The starting design was a nanobody modelled against a barstar (barnase inhibitor) domain-containing protein from Azonexus hydrophilus.

Target: MADITVDVKKCQKTTDLLHHLGEALNFPDWYGANFDALFDCLCEASEPSCILLSGLANFATRQPQDFAILLEVLHAACAARAEAEAPLTILIDTPAANVAPWPDA

Starting nanobody: QVQLVETGGGLVQAGGSLRLSCATSGFLFRAVKVGWYRQAPGKERELVASILVRRLLNYADSVKGRFTISRDNAKNTISLEMNSLKPDDTAVYYCNIKIEDDPGKRNWGQGTQVTVSS

Folding the sequences together gives this model.
């Protein structure tokens, strides 16, 4: 179902996660591995349209505040592209209470 | 479709201050990203400051410590306070927002000119 799976189980620091995402998703050279650049790259990309992030439990435990920010940024990017030609869907394999695959709407 | 009007630009001496304002047509409370951008003649538009998901601030290295972005959802305005201005800050300044369910790209206004004399 996902166009690409990005395994992030070894990403313990926020910068490691952001660099890995940029590499795995082939973000442009100007991507600076920060949440602002992540949002822009996700909003401007036409592919992939369905991404599975696997192994986020370790990051969520190590970086709980940045994990919450990551979820907000991913949700915001999906919401911004909801009516685009290539809508973005991001799925996680790490359950949080009452979390559905994004975006719900 | 969100409409944006930038104001507050002008001519100022180096070391001076300006406060730019961006009036939006509404929907600011739904914005997932708000930002100020600038474009000098012959250069590409560049990000100056942004607020992502209401709390993540990002500033261009060249303006850190001198510029402050803010948003007022009740007034549907975004502001850029610019202090210690330098001639290199001379540019047309634009605001932009990204809201949920907004498929448009590059919905730019005319901007407001900031000119910093030495």
């Amino acid at each position: 179902m996902a166009d690409i799976t990005v395994d992030v189980k070894k990403c313990q620091k926020t910068t490691d996660l952001l660099h890995h995402l940029g590499e795995a998703l082939n973000f442009p050279d100007w991507y600076g591995a920060n949440f602002d650049a992540l949002f822009d790259c996700l909003c401007e990309a036409s592919e992939p349209s369905c991404i599975l992030l696997s192994g986020l439990a370790n990051f969520a435990t190590r970086q709980p505040q940045d994990f919450a920010i990551l979820l907000e940024v991913l949700h915001a990017a999906c919401a911004a592209r909801a009516e685009a030609e290539a809508p973005l869907t991001i799925l996680i394999d790490t359950p949080a209470a009452n979390v559905a695959p994004w975006p719900d709407a | 479709q969100v409409q944006l009007v930038e104001t507050g630009g002008g001519l100022v001496q180096a070391g001076g201050s300006l406060r730019l304002s961006c009036a939006t047509s509404g929907f600011l409370f739904r914005a997932v990203k708000v930002g100020w951008y600038r474009q000098a003649p012959g250069k590409e538009r560049e990000l100056v400051a942004s607020i992502l998901v209401r709390r993540l601030l990002n500033y261009a290295d060249s303006v850190k410590g001198r510029f402050t972005i803010s948003r007022d959802n009740a007034k549907n305005t975004i502001s850029l306070e610019m202090n210690s201005l330098k001639p290199d800050d001379t540019a047309v300044y634009y605001c932009n927002i990204k809201i949920e369910d907004d498929p448009g790209k590059r919905n730019w206004g005319q901007g407001t000119q900031v000119t910093v004399s030495s």

Its CDR1 and CDR2 loops covered a helical surface where the target's hydrophobic Phe35 and Phe39 lay beside acidic Asp36 and Asp40, while CDR3 reached toward target Ala80 and Glu83. Numbering is sequential along each chain and follows no antibody scheme. All structures and binding changes were computed, not measured.

## Round 1

The swaps p.Lys33Glu/p.Val53Ile replaced a lysine that formed salt bridges with target Asp36 and Asp40 and a valine resting against target Glu72. Predicted affinity fell, and the starting design remained the reference, the best so far. The variant could not be placed reliably; a glutamate facing those aspartates would plausibly be repelled.

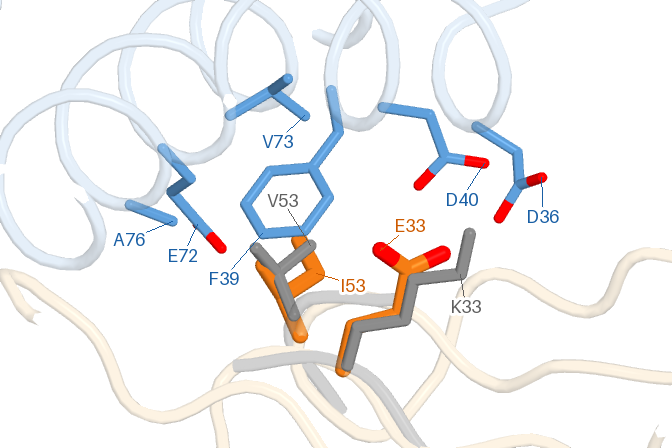
The swaps p.Lys33Glu/p.Val53Ile, with old side chains gray, new ones orange, and target residues including Asp36, Asp40 and Glu72 blue. Dashes in these pictures mark polar contacts in a single prediction; some don't hold up in repeat predictions, and the text doesn't count them.

## Round 2

In p.Val32Phe/p.Lys98Val/p.Pro103His, the outgoing valine and lysine both touched target Phe39, and the proline touched target Glu83. The set was predicted to diminish binding and was dropped. Its placement was uncertain, though phenylalanine may have been too bulky for binder position 32.

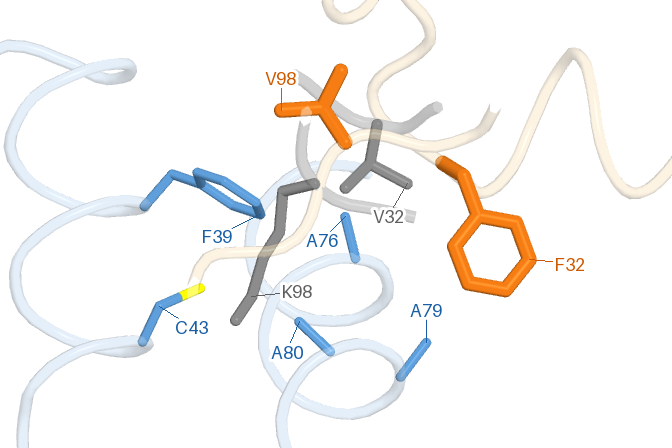
The swaps p.Val32Phe/p.Lys98Val beside target Phe39, Ala76 and Ala80.

## Round 3

Next, p.Val32Ala/p.Arg55Lys/p.Pro103Ser altered the same valine and proline, plus an arginine salt-bridged to target Glu72. Predicted affinity fell below the reference. No dependable pose emerged, but alanine may have covered target Phe39 less well than valine.

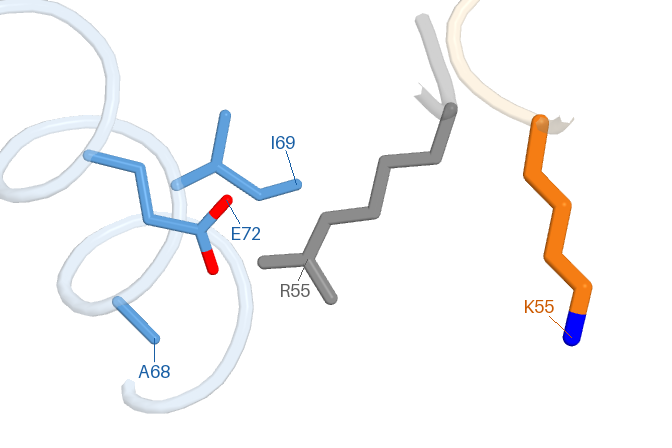
The swap p.Arg55Lys near target Ile69 and Glu72.

## Round 4

With p.Arg55Val/p.Ile99Thr/p.Asp102Glu, the binder exchanged its partner for target Glu72 and two residues that grazed target Ala80. The reference stood, as predicted affinity fell. The new contacts were unresolved, although valine could not have kept the salt bridge.

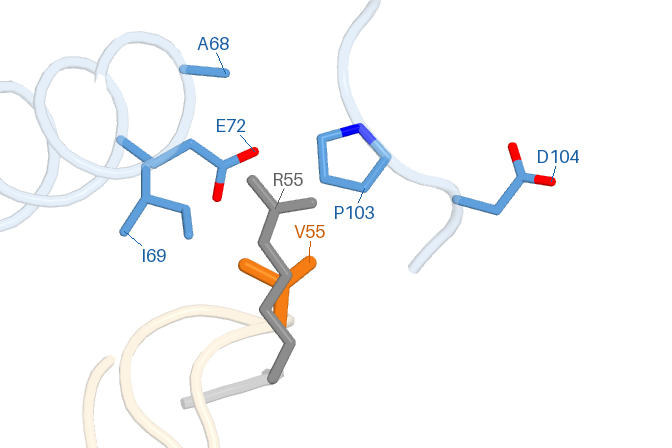
The swap p.Arg55Val with target Ala68, Ile69 and Glu72.

## Round 5

The swaps p.Arg55Tyr/p.Ile99Leu/p.Pro103Glu changed residues that paired with target Glu72, brushed Ala80 and leaned on Glu83, respectively. They were predicted to diminish binding and were discarded. The pose was unreliable, so repulsion between the new glutamate and target Glu83 was only a possibility.

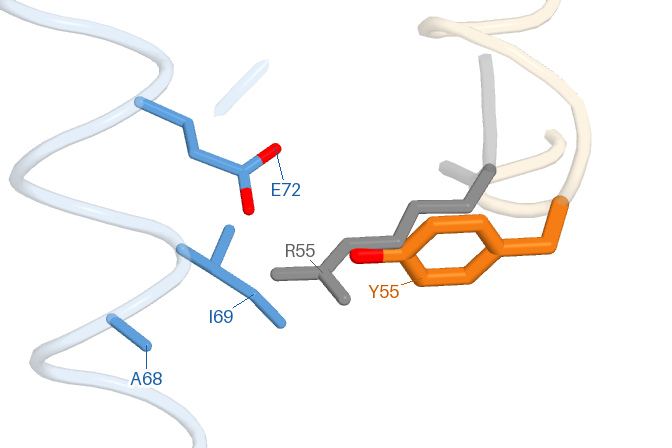
The swap p.Arg55Tyr near target Ile69 and Glu72.

## Round 6

In p.Lys33Tyr/p.Glu100Asp/p.Asp101Glu, the lysine had bridged target Asp36 and Asp40, the glutamate had skimmed target Ala79, and the aspartate had shared a backbone hydrogen bond with that alanine. Predicted affinity fell, leaving the reference unchanged. No clear arrangement emerged; losing the lysine's charge was a plausible cause, as in round 1.

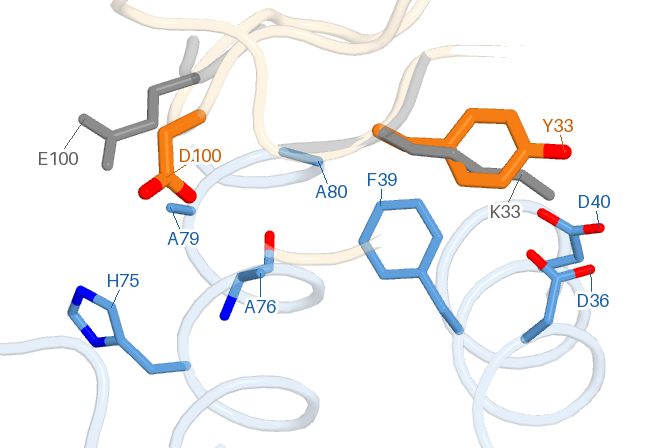
The swaps p.Lys33Tyr/p.Glu100Asp with target Asp36, Asp40 and Ala79.

## Round 7

The pair p.Arg55Ser/p.Lys98Arg replaced the arginine bridging target Glu72 and the lysine lying against target Phe39 and Ala80. It was predicted to diminish binding and was set aside. Without a trustworthy pose, the lost bridge was a tentative explanation.

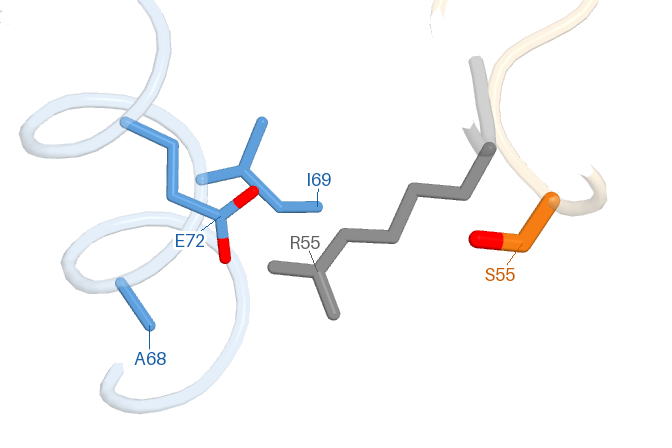
The swap p.Arg55Ser near target Ile69 and Glu72.

## Round 8

The swaps p.Leu52Thr/p.Leu56Met/p.Asp101Gly altered leucines that together covered target Phe35, Asp36, Phe39 and Ile69, and the aspartate backbone-bonded to target Ala79. Predicted affinity fell short of the reference. Placement was doubtful, but small, polar threonine may have suited the aromatic patch poorly.

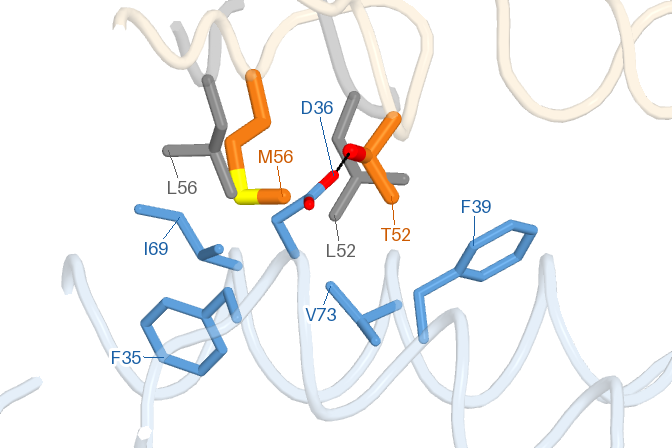
The swaps p.Leu52Thr/p.Leu56Met beside target Phe35, Phe39 and Ile69.

## Round 9

Two conservative swaps, p.Arg55Lys/p.Ile99Leu, involved the salt bridge to target Glu72 and a faint contact with target Ala80. Modelled affinity fell, so neither was kept. The variant had no settled pose to explain why.

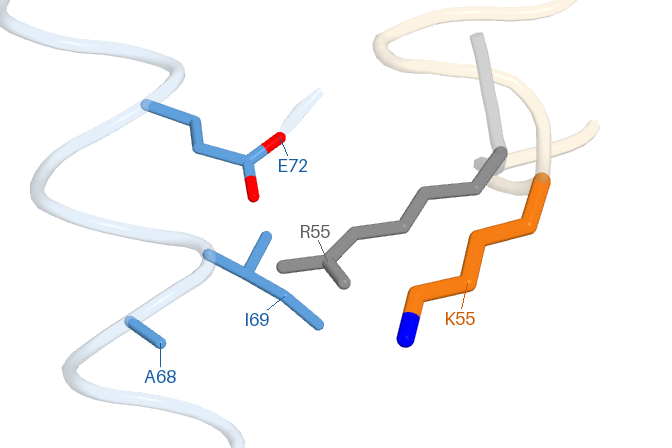
The swap p.Arg55Lys with target Ala68, Ile69 and Glu72.

## Round 10

Within CDR2, p.Val53Glu/p.Arg55Leu/p.Leu56Asn replaced the valine and arginine meeting target Glu72 and the leucine against target Phe35 and Ile69. The trio was predicted to diminish binding and was dropped. Its contacts were uncertain, but added negative charge near target Glu72 and lost hydrophobic cover could both have hurt.

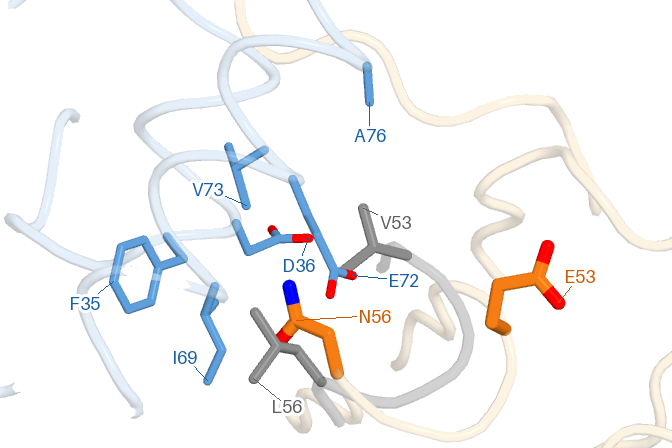
The swaps p.Val53Glu/p.Leu56Asn with target Phe35, Ile69 and Glu72.

## Round 11

In p.Leu52Phe/p.Asp101Asn/p.Asp102Thr, the leucine had rested on target Phe35, Asp36 and Phe39, and the aspartates had lain by target Ala79 and Ala80. Predicted affinity fell, and the reference held. No convincing pose appeared; the larger ring may have crowded the target's phenylalanines.

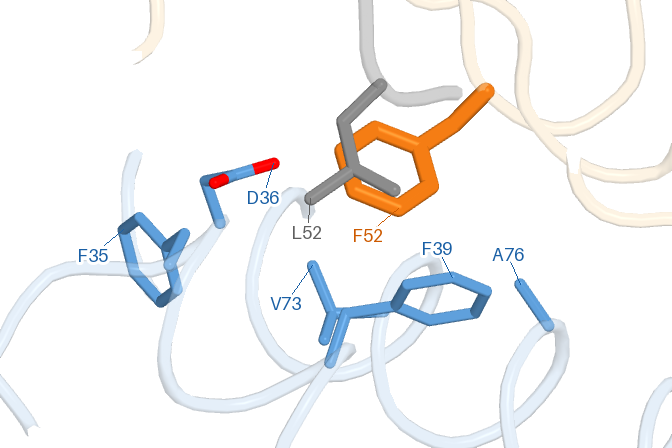
The swap p.Leu52Phe beside target Phe35, Asp36 and Phe39.

## Round 12

The pair p.Leu52Gly/p.Asp101Glu changed that same leucine and the aspartate close to the like-charged target Glu83. It was predicted to diminish binding and was not retained. The geometry was unclear, but glycine probably left the aromatic patch bare, while glutamate preserved the negative charge.

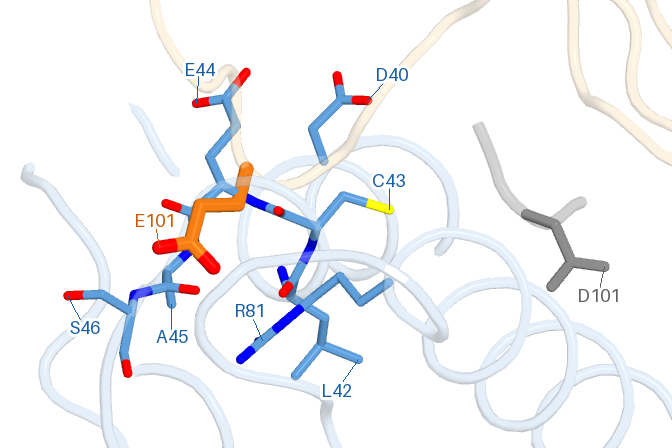
The swap p.Asp101Glu with target Asp40, Cys43, Glu44 and Arg81.

## Round 13

The swaps p.Leu52Ile/p.Lys98Arg/p.Glu100Arg replaced the leucine on the aromatic patch, the lysine against target Phe39 and Ala80, and the glutamate skimming target Ala79. Predicted affinity rose sharply, making this variant the reference.

The nanobody shifted. Its Arg98 formed salt bridges with target Asp40 and Glu44 and lay along Phe39 and Cys43. Binder Ile52 touched target Phe39, while binder Arg100 hydrogen-bonded to the target's Ala79 backbone and met Ala80. Binder Tyr37 also gained a hydrogen bond to target Asp36.

Arginine's broad, positive tip can span neighbouring carboxylates, which likely suited this acidic helix. Yet p.Lys98Arg had also appeared in round 7, so any benefit apparently depended on the accompanying swaps.

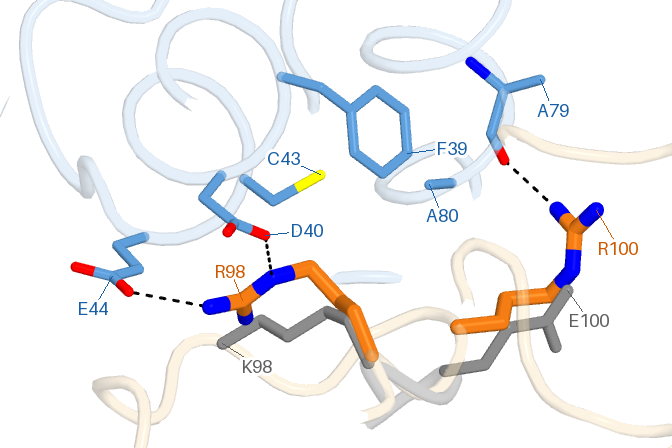
The swaps p.Lys98Arg/p.Glu100Arg with target Asp40, Glu44, Ala79 and Ala80.

## Round 14

Before p.Val53Thr/p.Leu57Ile/p.Asn58Leu, the valine sat against target Ala76, the leucine had no lasting contact, and the asparagine grazed target Phe35 and Asp36. The set was predicted to boost binding and became the reference.

Binder Thr53 stayed against target Ala76, and binder Leu58 settled onto target Phe35 and Asp36. Binder Arg106 gained a salt bridge to target Glu44, though binder Arg100 lost its hydrogen bond. Better hydrophobic cover of Phe35 was a likely contributor, but no swap was tested alone.

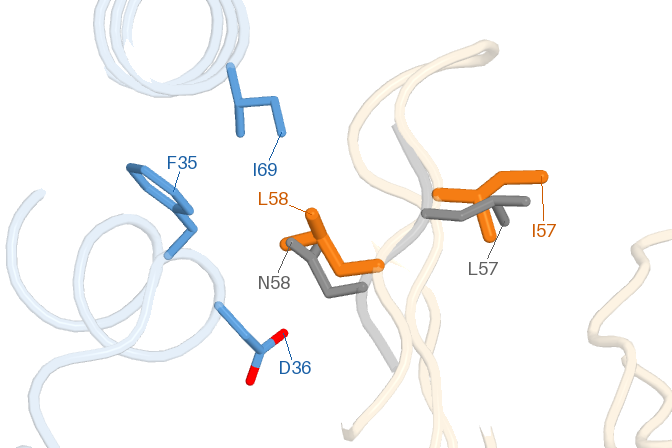
The swaps p.Leu57Ile/p.Asn58Leu near target Phe35, Asp36 and Ile69.

## Round 15

The pair p.Ile52Phe/p.Arg106Gly replaced the isoleucine on target Phe39 and an arginine that touched target Trp30 and bridged Glu44. Predicted affinity fell steeply, and the reference stayed. Binder Phe52 reached target Phe39, Val73 and Ala76, whereas the glycine held no contact. The ring's bulk, the lost bridge, or both may have outweighed the wider reach.

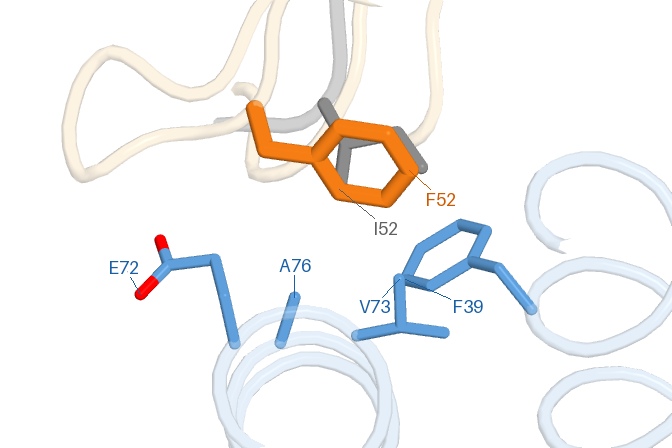
The swap p.Ile52Phe beside target Phe39, Val73 and Ala76.

## Round 16

In p.Leu56Ile/p.Arg98Phe/p.Arg106Met, the leucine had touched target Ile69, and the arginines had between them bridged target Asp40 and Glu44. The swaps were predicted to diminish binding greatly and were discarded. In a shifted pose, binder Ile56 met target Phe39 and Val73, but neither arginine's replacement stayed engaged. Uncharged side chains probably could not hold the acidic patch.

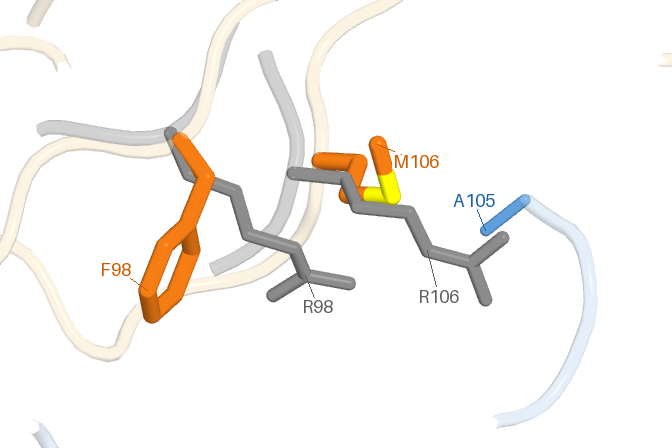
The swaps p.Arg98Phe/p.Arg106Met with target Ala105.

## Round 17

The pair p.Arg54Glu/p.Arg55Ser changed one arginine with no lasting contact and another that by now only brushed target Glu72. Predicted affinity rose, giving a new reference. The glutamate remained unengaged and the serine brushed the same residue, so the contacts did not explain the gain. Unlike in round 7, binder position 55 had no salt bridge to lose.

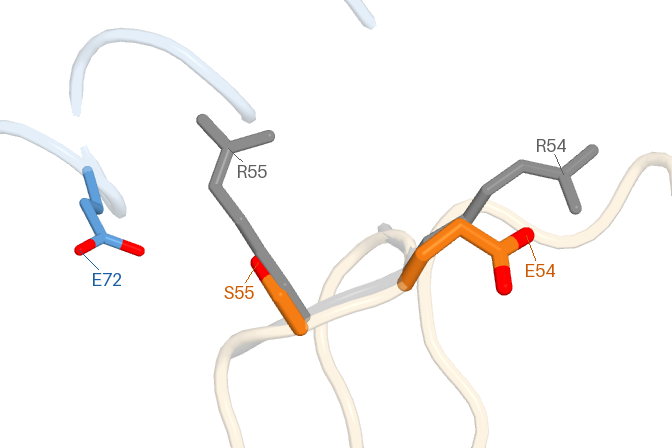
The swaps p.Arg54Glu/p.Arg55Ser near target Glu72.

## Round 18

With p.Phe29Ser/p.Arg106Asp, the binder exchanged a phenylalanine lacking stable target contact and an arginine now only skimming target Trp30, Asp40 and Glu44. Predicted affinity held about level, and the reference was kept. Binder Asp106 sat near the like charges of target Asp40 and Glu44 without evident net cost, suggesting that this position had become peripheral.

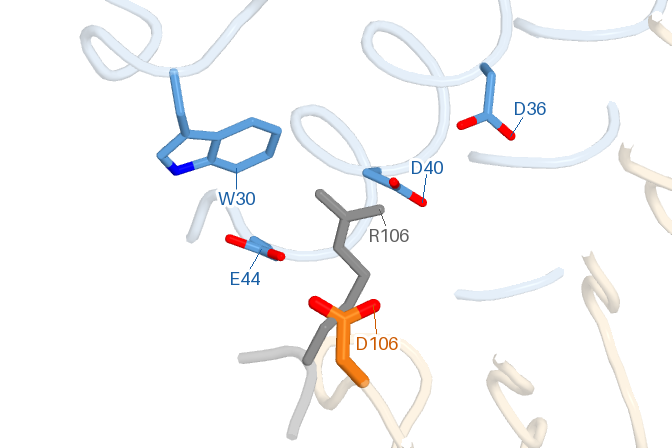
The swap p.Arg106Asp with target Trp30, Asp40 and Glu44.

## What the predictions favor

The best design came from round 17 and carried the swaps of rounds 13, 14 and 17. Its predicted affinity was far above the starting design's, and its interface was modelled with confidence.

Final nanobody: QVQLVETGGGLVQAGGSLRLSCATSGFLFRAVKVGWYRQAPGKERELVASIITESLILYADSVKGRFTISRDNAKNTISLEMNSLKPDDTAVYYCNIRIRDDPGKRNWGQGTQVTVSS

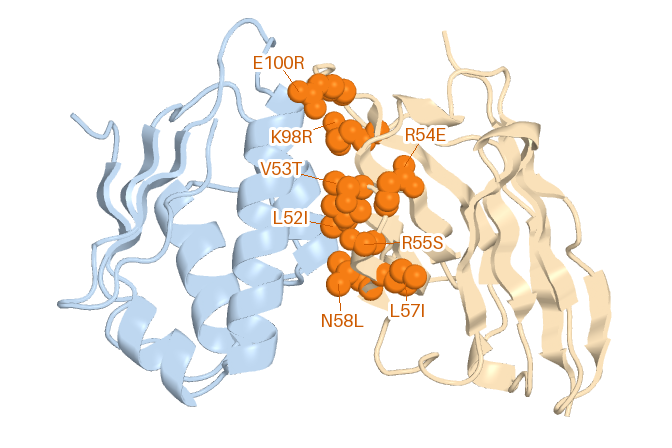
The final complex, with the target pale blue, the binder pale orange, and side chains that differ from the start as orange spheres.

The predictions favor a binder that answers the target's acidic helix with positive charge: Lys33 against target Asp36 and Asp40, and Arg98 against target Asp40 and Glu44. The hydroxyl-bearing Tyr37 and Ser50 of the binder add hydrogen bonds to target Asp36.

Around these, they favor medium-sized, mostly aliphatic side chains: Val32 and Ile52 on target Phe39, Leu58 on target Phe35, Leu47 on target Asp36, Leu56 on target Ile69, and Thr53 on target Ala76.

They disfavor losing the positive charge at binder positions 33 or 98, and placing aromatic or very small residues at 32 or 52. Positive charge appears dispensable at 54, 55 and 106 in the final pose, so its placement seems to matter more than its amount. Because swaps always came in groups, each of these preferences remains an inference.